# Substitutions in a nanobody against a Prochlorococcus DUF3307 protein

The target, a DUF3307 domain-containing protein from Prochlorococcus (possibly one domain of it): MYFLEKLVPLVLGHFVADFAIQTDTVAINKCPNNNSKININWSWWMTGHVSLHGLIVFFVTGNSYLAFAEAIIHFYIDYLKCMGKFNLLIDQTLHIICKMIWVLFIIST

The starting nanobody: QVQLQESGGGLVQAGGSLRLSCAASGNISDLGGMGWYRQAPGKEREFVAAISSDGTTYYADSVKGRFTISRDNAKNTVYLQMNSLKPEDTAVYYCASFHYGYWGQGTQVTVSS

This is the structural model for those sequences.
Amino acid sequence: MYFLEKLVPLVLGHFVADFAIQTDTVAINKCPNNNSKININWSWWMTGHVSLHGLIVFFVTGNSYLAFAEAIIHFYIDYLKCMGKFNLLIDQTLHIICKMIWVLFIIST
Amino acid sequence: QVQLQESGGGLVQAGGSLRLSCAASGNISDLGGMGWYRQAPGKEREFVAAISSDGTTYYADSVKGRFTISRDNAKNTVYLQMNSLKPEDTAVYYCASFHYGYWGQGTQVTVSS
């Protein structure tokens, strides 16, 4: 199994989900807040966002464990960005590193 | 590479008003969603207000009706008009970029009784 045949779809899918699909509304509301304009807690917004990333990993790898791991780790990374620990460059670098790890996992099994 | 600079904080009497500004500098043409958080001593940072790139506004319940967020995209600047200030509004106010994950240094707002 070629490394790039799996990595490229994961990276393209990541940028589609994070930039093309993620609106300002999602970006604002997935960060911890208590605004009353939308009656859905921030954690549900975050869960929906990271579930899309997990689903993309599943479609590319066929591995439910990696899909779940992606959703959980993506949740943490985005949460830390919301809390001011990471800027966009660091956030995206960590996400791409995760994709490389997933591909290394599947080619070793 | 993007710097957020808050200004307009200070000391004000209860019932008074302040206007905070957050200017973005650097090589950026679109800030995306911007907002304000605040942190009082010994407390967690809390959401105050946000404004999306299309002008949709969001407010914490504690400031709704008293604070108004606005933006001037030509100047890459976001404003927070704070009216009817209360002593419990005393905090360091931080400007944030949701798209870029940048935070400003903070500006102190102190409301005396």

The site comprised target helix residues D24, T25, A27, I28, N29, K81, C82, M83 and L88, and loop residues Q22, T23, C31, P32, N33, N35, G84, F86 and N87. Both chains are numbered sequentially, without an antibody numbering scheme. Nothing was assayed: every structure and every effect on binding is a model's prediction.

At the start, the binder's CDR2 hydrogen-bonded to target D24 and K37 and rested against I28. CDR3 lay against target A27, I28 and C31 and made backbone hydrogen bonds to K81 and L88, while framework residues reached P32, N33, N35, S36 and G84. Each variant was made from, and compared with, the best design so far, called the parent. Substitutions always refer to the binder.

## 1. G32P

G32P was expected to leave binding about as it was. Glycine at this CDR1 position only grazed target D24, and proline did the same. Proline restricts the backbone sharply, so the loop apparently did not need glycine's freedom here. The starting design remained the parent.

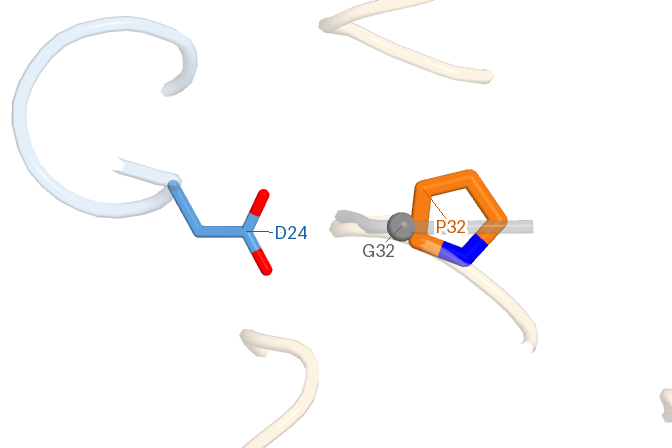
G32P beside target D24, with the old side chain in gray, the new one in orange and target residues in blue. These views use one predicted model apiece and draw its polar contacts as dashes; a bond that most other predictions lack is treated as absent in the text.

## 2. F98Y/Y100Q

With F98Y/Y100Q, the predicted interface was better than the parent's. In CDR3, Y98 lay against target A27, I28 and C31 as phenylalanine had, keeping the ring and adding a hydroxyl. Q100 gave up tyrosine's packing on target L88 but kept the hydrogen bond between their backbones, which requires no particular side chain. These contacts do not explain the gain, and neither substitution can be credited alone. Both were carried forward.

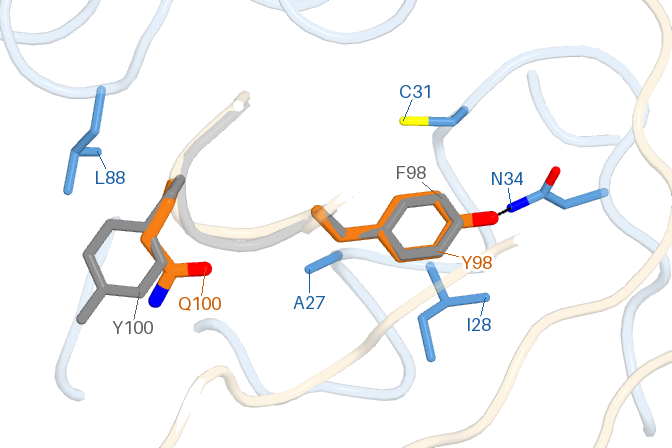
F98Y/Y100Q with target A27, I28, C31, N34 and L88.

## 3. Y58T

Y58T was predicted to fall far short of the parent. Y58, in CDR2, had stretched across target I28, N35 and K37, and with threonine the model could not place the binder reliably. A short, branched side chain probably could not cover the same surface. The substitution was dropped.

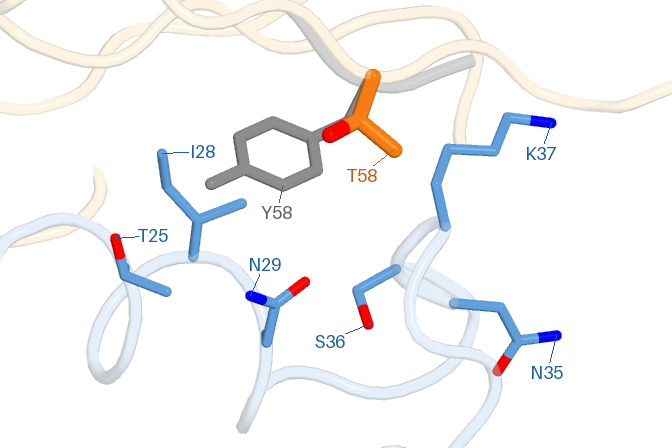
Y58T with target T25, I28, N29, N35, S36 and K37.

## 4. Y98D

In the Y98D variant, the modelled interaction was greatly weakened, and no dependable binding geometry emerged. Aspartate replaced the ring covering target A27, I28 and C31 with a small, charged group. Burying a carboxylate against nonpolar residues is costly, and the lost surface may have mattered as much. The parent kept Y98.

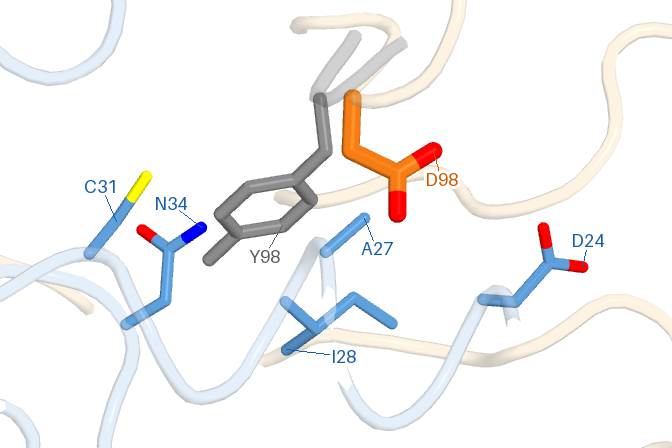
Y98D with target D24, A27, I28, C31 and N34.

## 5. Y98V

Y98V was expected to weaken binding severely, and left the binder's placement uncertain. Valine suits the nonpolar character of target A27, I28 and C31 but is much shorter than tyrosine. Aspartate's charge was therefore unlikely to be the whole story in the previous variant. Valine was not kept.

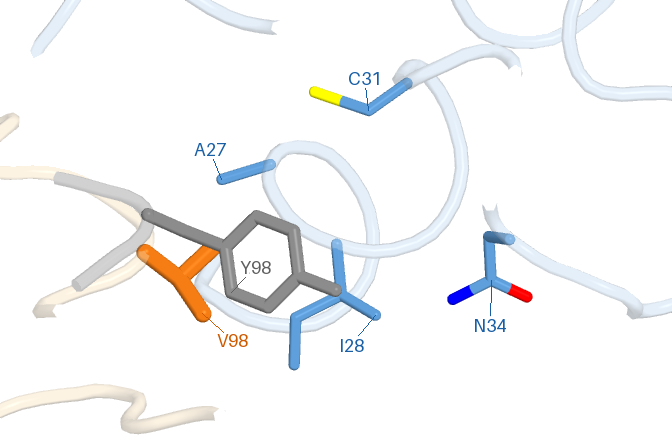
Y98V with target A27, I28, C31 and N34.

## 6. G32D

The predicted interface for G32D was worse than the parent's. Like glycine and proline, aspartate only brushed target D24, although binder H99 now packed against that residue. Repulsion between neighboring carboxylates is a plausible cause, and would fit the tolerance of uncharged proline. The parent kept G32.

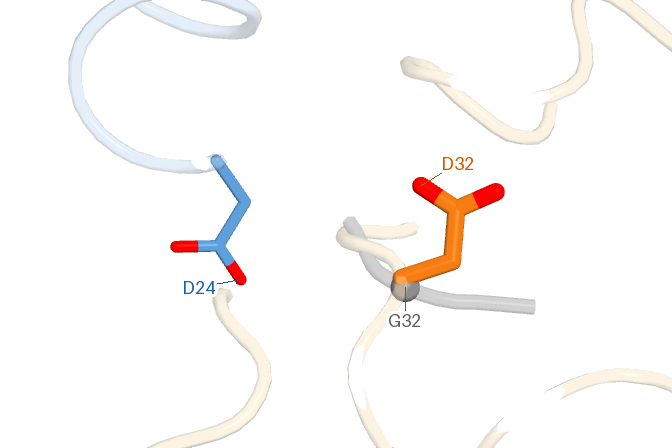
G32D beside target D24.

## 7. T56D/Y58L

T56D/Y58L was predicted to underperform the parent by a wide margin. In CDR2, T56 had made only marginal contact with target K37, whereas Y58 had packed on I28, N35 and K37. Aspartate could in principle pair with that lysine, but the complex could not be modelled with confidence. Loss of the ring would fit the Y58T result, though T56D may also have contributed. Neither was kept.

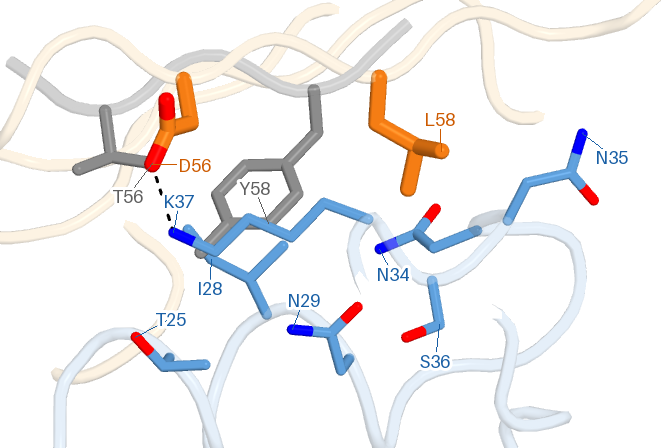
T56D/Y58L with target T25, I28, N29, N34, N35, S36 and K37.

## 8. G101D

In the G101D variant, the computed interaction was much weaker, with no reliable arrangement of the two chains. This CDR3 glycine had lightly touched target K81, F86 and N87. Even with a lysine nearby, there may have been no room for aspartate, or the loop may have needed a backbone shape that glycine adopts most easily. G101 stayed.

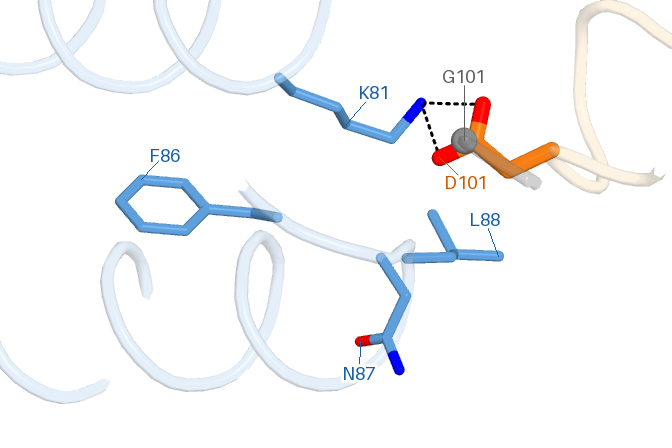
G101D with target K81, F86, N87 and L88.

## 9. Y98L

Y98L was expected to reduce binding sharply, and the binder again had no well-defined position. Leucine is longer than valine and fully nonpolar, yet it did not replace tyrosine against target A27, I28 and C31. This suggested that the patch needed the reach or flat face of a ring. Leucine was dropped.

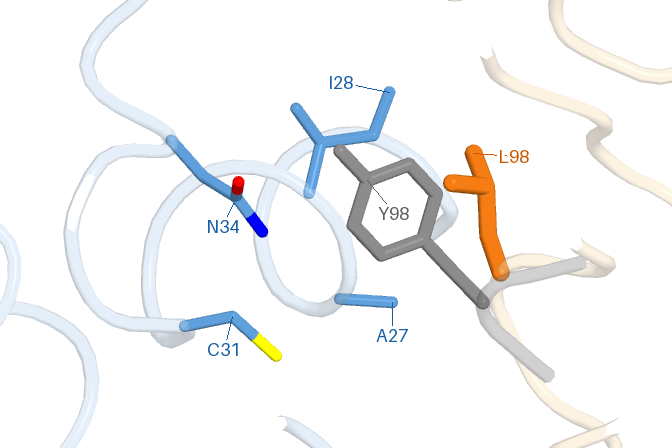
Y98L with target A27, I28, C31 and N34.

## 10. S52V

For S52V, the predicted interface was far poorer than the parent's. S52, in CDR2, had only skimmed target D24 and I28, and valine yielded no trustworthy model of the complex. Such light contacts do not explain so large a loss, though the space may have been tight or the hydroxyl may have supported the loop. S52 was retained.

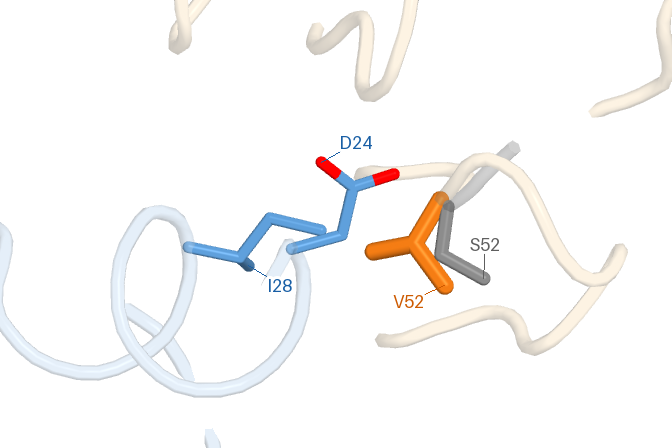
S52V, laid onto the earlier design's pose, with target D24 and I28.

## 11. G33A

G33A was predicted to outperform the parent. Glycine at this CDR1 position had offered just a backbone hydrogen bond to target D24. Alanine kept that bond and added packing against D24 and I28, so its methyl group probably filled a small gap. G33A joined F98Y/Y100Q in the new parent.

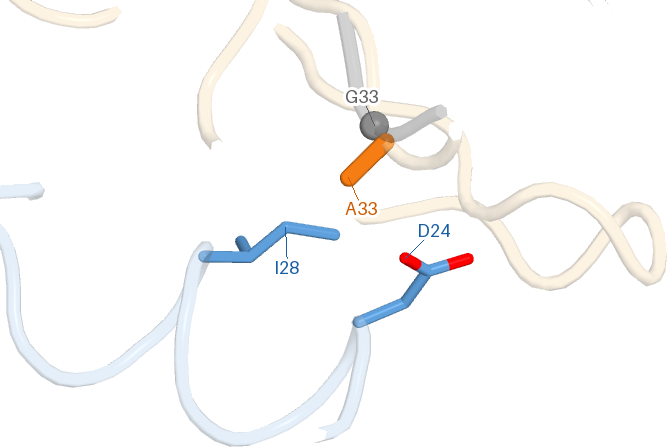
G33A with target D24 and I28.

## 12. S52P/Y98F

In the S52P/Y98F variant, the modelled interaction was greatly weakened. S52 by now packed on target D24, and proline touched both D24 and I28. F98 still met A27 and I28 but lost C31. Phenylalanine had worked in the starting design and valine had been poorly tolerated at 52, which cast suspicion on proline, but the two effects were not separated. Both substitutions were dropped.

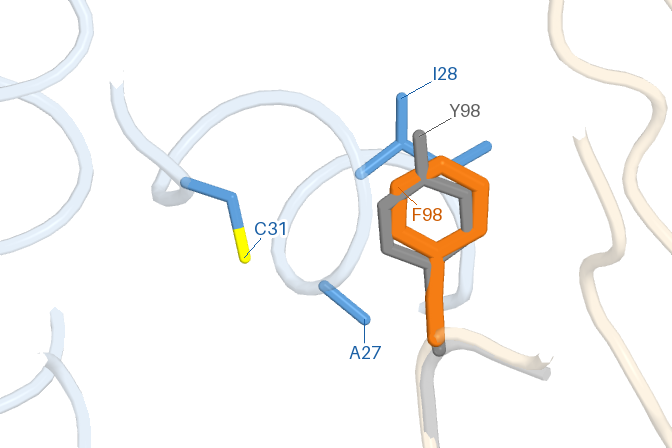
Y98F with target A27, I28 and C31.

## 13. Y98K

Y98K was expected to impair binding heavily, and the model found no convincing placement. Lysine has the length to reach target A27, I28 and C31, but it is narrow, flexible and charged. Reach alone apparently could not stand in for the ring, and Y98 stayed.

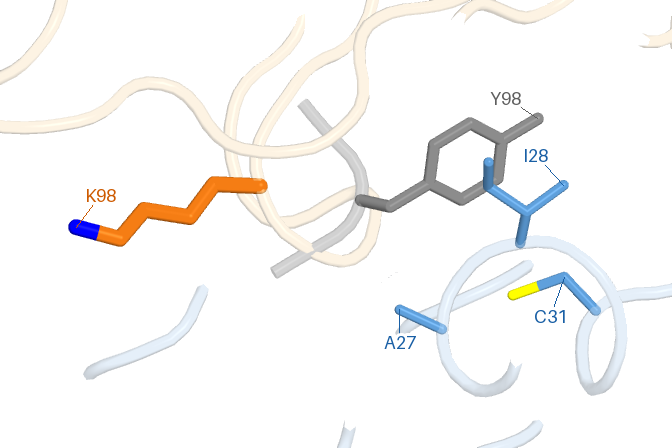
Y98K, laid onto the earlier design's pose, with target A27, I28 and C31.

## 14. S53K

With S53K, the predicted interface was better than the parent's. S53, in CDR2, had hydrogen-bonded to target D24 through both backbone and side chain, and lysine kept only the backbone bond. A positive charge near the aspartate may have helped, but no salt bridge appeared, so the contacts leave the gain unexplained. S53K was carried forward.

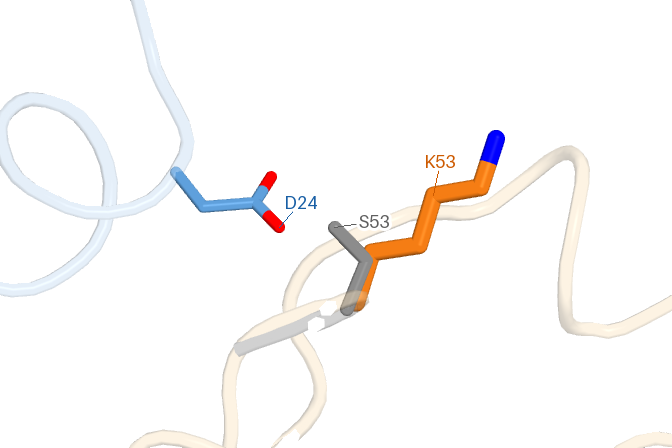
S53K beside target D24.

## 15. A33R/H99A

A33R/H99A was predicted to fare far worse than the parent, with no credible bound arrangement. A33 had fitted against target D24 and I28, while H99 in CDR3 had hydrogen-bonded to D24 and, through its backbone, to K81. Arginine complements an aspartate's charge but was probably too large for this space, and alanine removed histidine's hydrogen-bonding side chain. Either could account for the loss, and neither was kept.

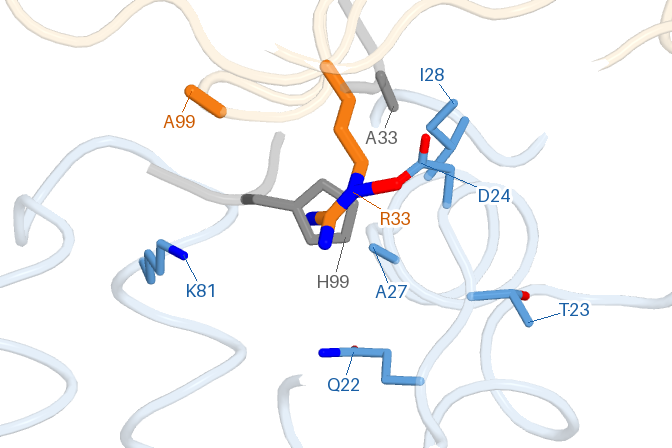
A33R/H99A with target Q22, T23, D24, A27, I28 and K81.

## 16. Y98H/Y102H

In the Y98H/Y102H variant, the computed interaction was much weaker and the binder's position was unresolved. Y98 had covered target A27, I28 and C31, whereas Y102, also in CDR3, no longer made any consistent target contact. Histidine's smaller, more polar ring may have suited that patch poorly, although an effect of Y102H on the loop could not be excluded. The parent was unchanged.

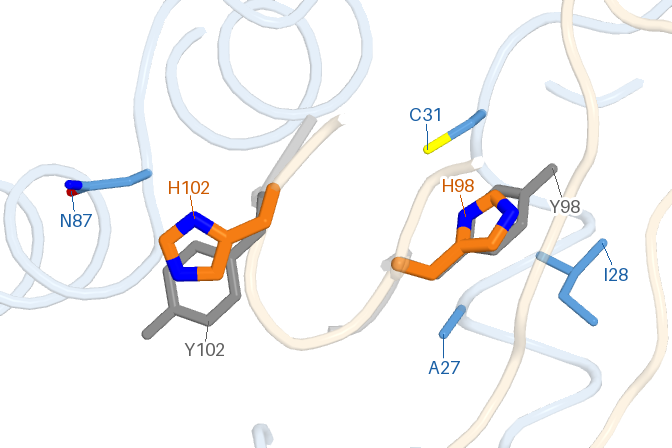
Y98H/Y102H with target A27, I28, C31 and N87.

## The final design

The best design was variant 14, carrying G33A/S53K/F98Y/Y100Q. It was predicted to bind far better than the starting nanobody, with moderate confidence in the modelled interface.

Its sequence: QVQLQESGGGLVQAGGSLRLSCAASGNISDLGAMGWYRQAPGKEREFVAAISKDGTTYYADSVKGRFTISRDNAKNTVYLQMNSLKPEDTAVYYCASYHQGYWGQGTQVTVSS

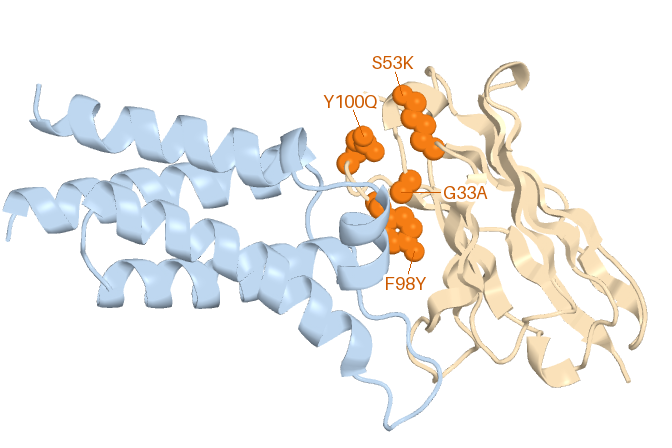
The whole final complex, with the target in pale blue, the binder in pale orange and the side chains that differ from the start as orange spheres.

## What this target wants from a binder

The final interface centered on target D24 and I28. Binder A33, K53 and H99 hydrogen-bonded to D24 and S52 packed against it, while A33, A50, Y58 and Y98 surrounded I28. Backbone hydrogen bonds from H99 and Q100 held target K81 and L88. Framework residues R45, F47, A60 and W103 met target M83, N33, N35 and G84, respectively, but were never varied.

The predictions favor a large aromatic side chain at binder position 98, tyrosine in the best design, and tyrosine at 58. Near target D24 they favor small residues where space appears tight, alanine at 33 and serine at 52, along with lysine at 53. They also support keeping H99 and G101, although H99 was changed only in a pair. Position 100 accepted glutamine alongside F98Y, with its backbone bond intact.

The predictions argue against aliphatic or charged residues at 98, threonine at 58, valine at 52, and aspartate at 32 or 101. Arginine at 33, proline at 52, leucine at 58 and histidine at 98 also look unfavorable, with the caveat that each was tried only alongside another substitution.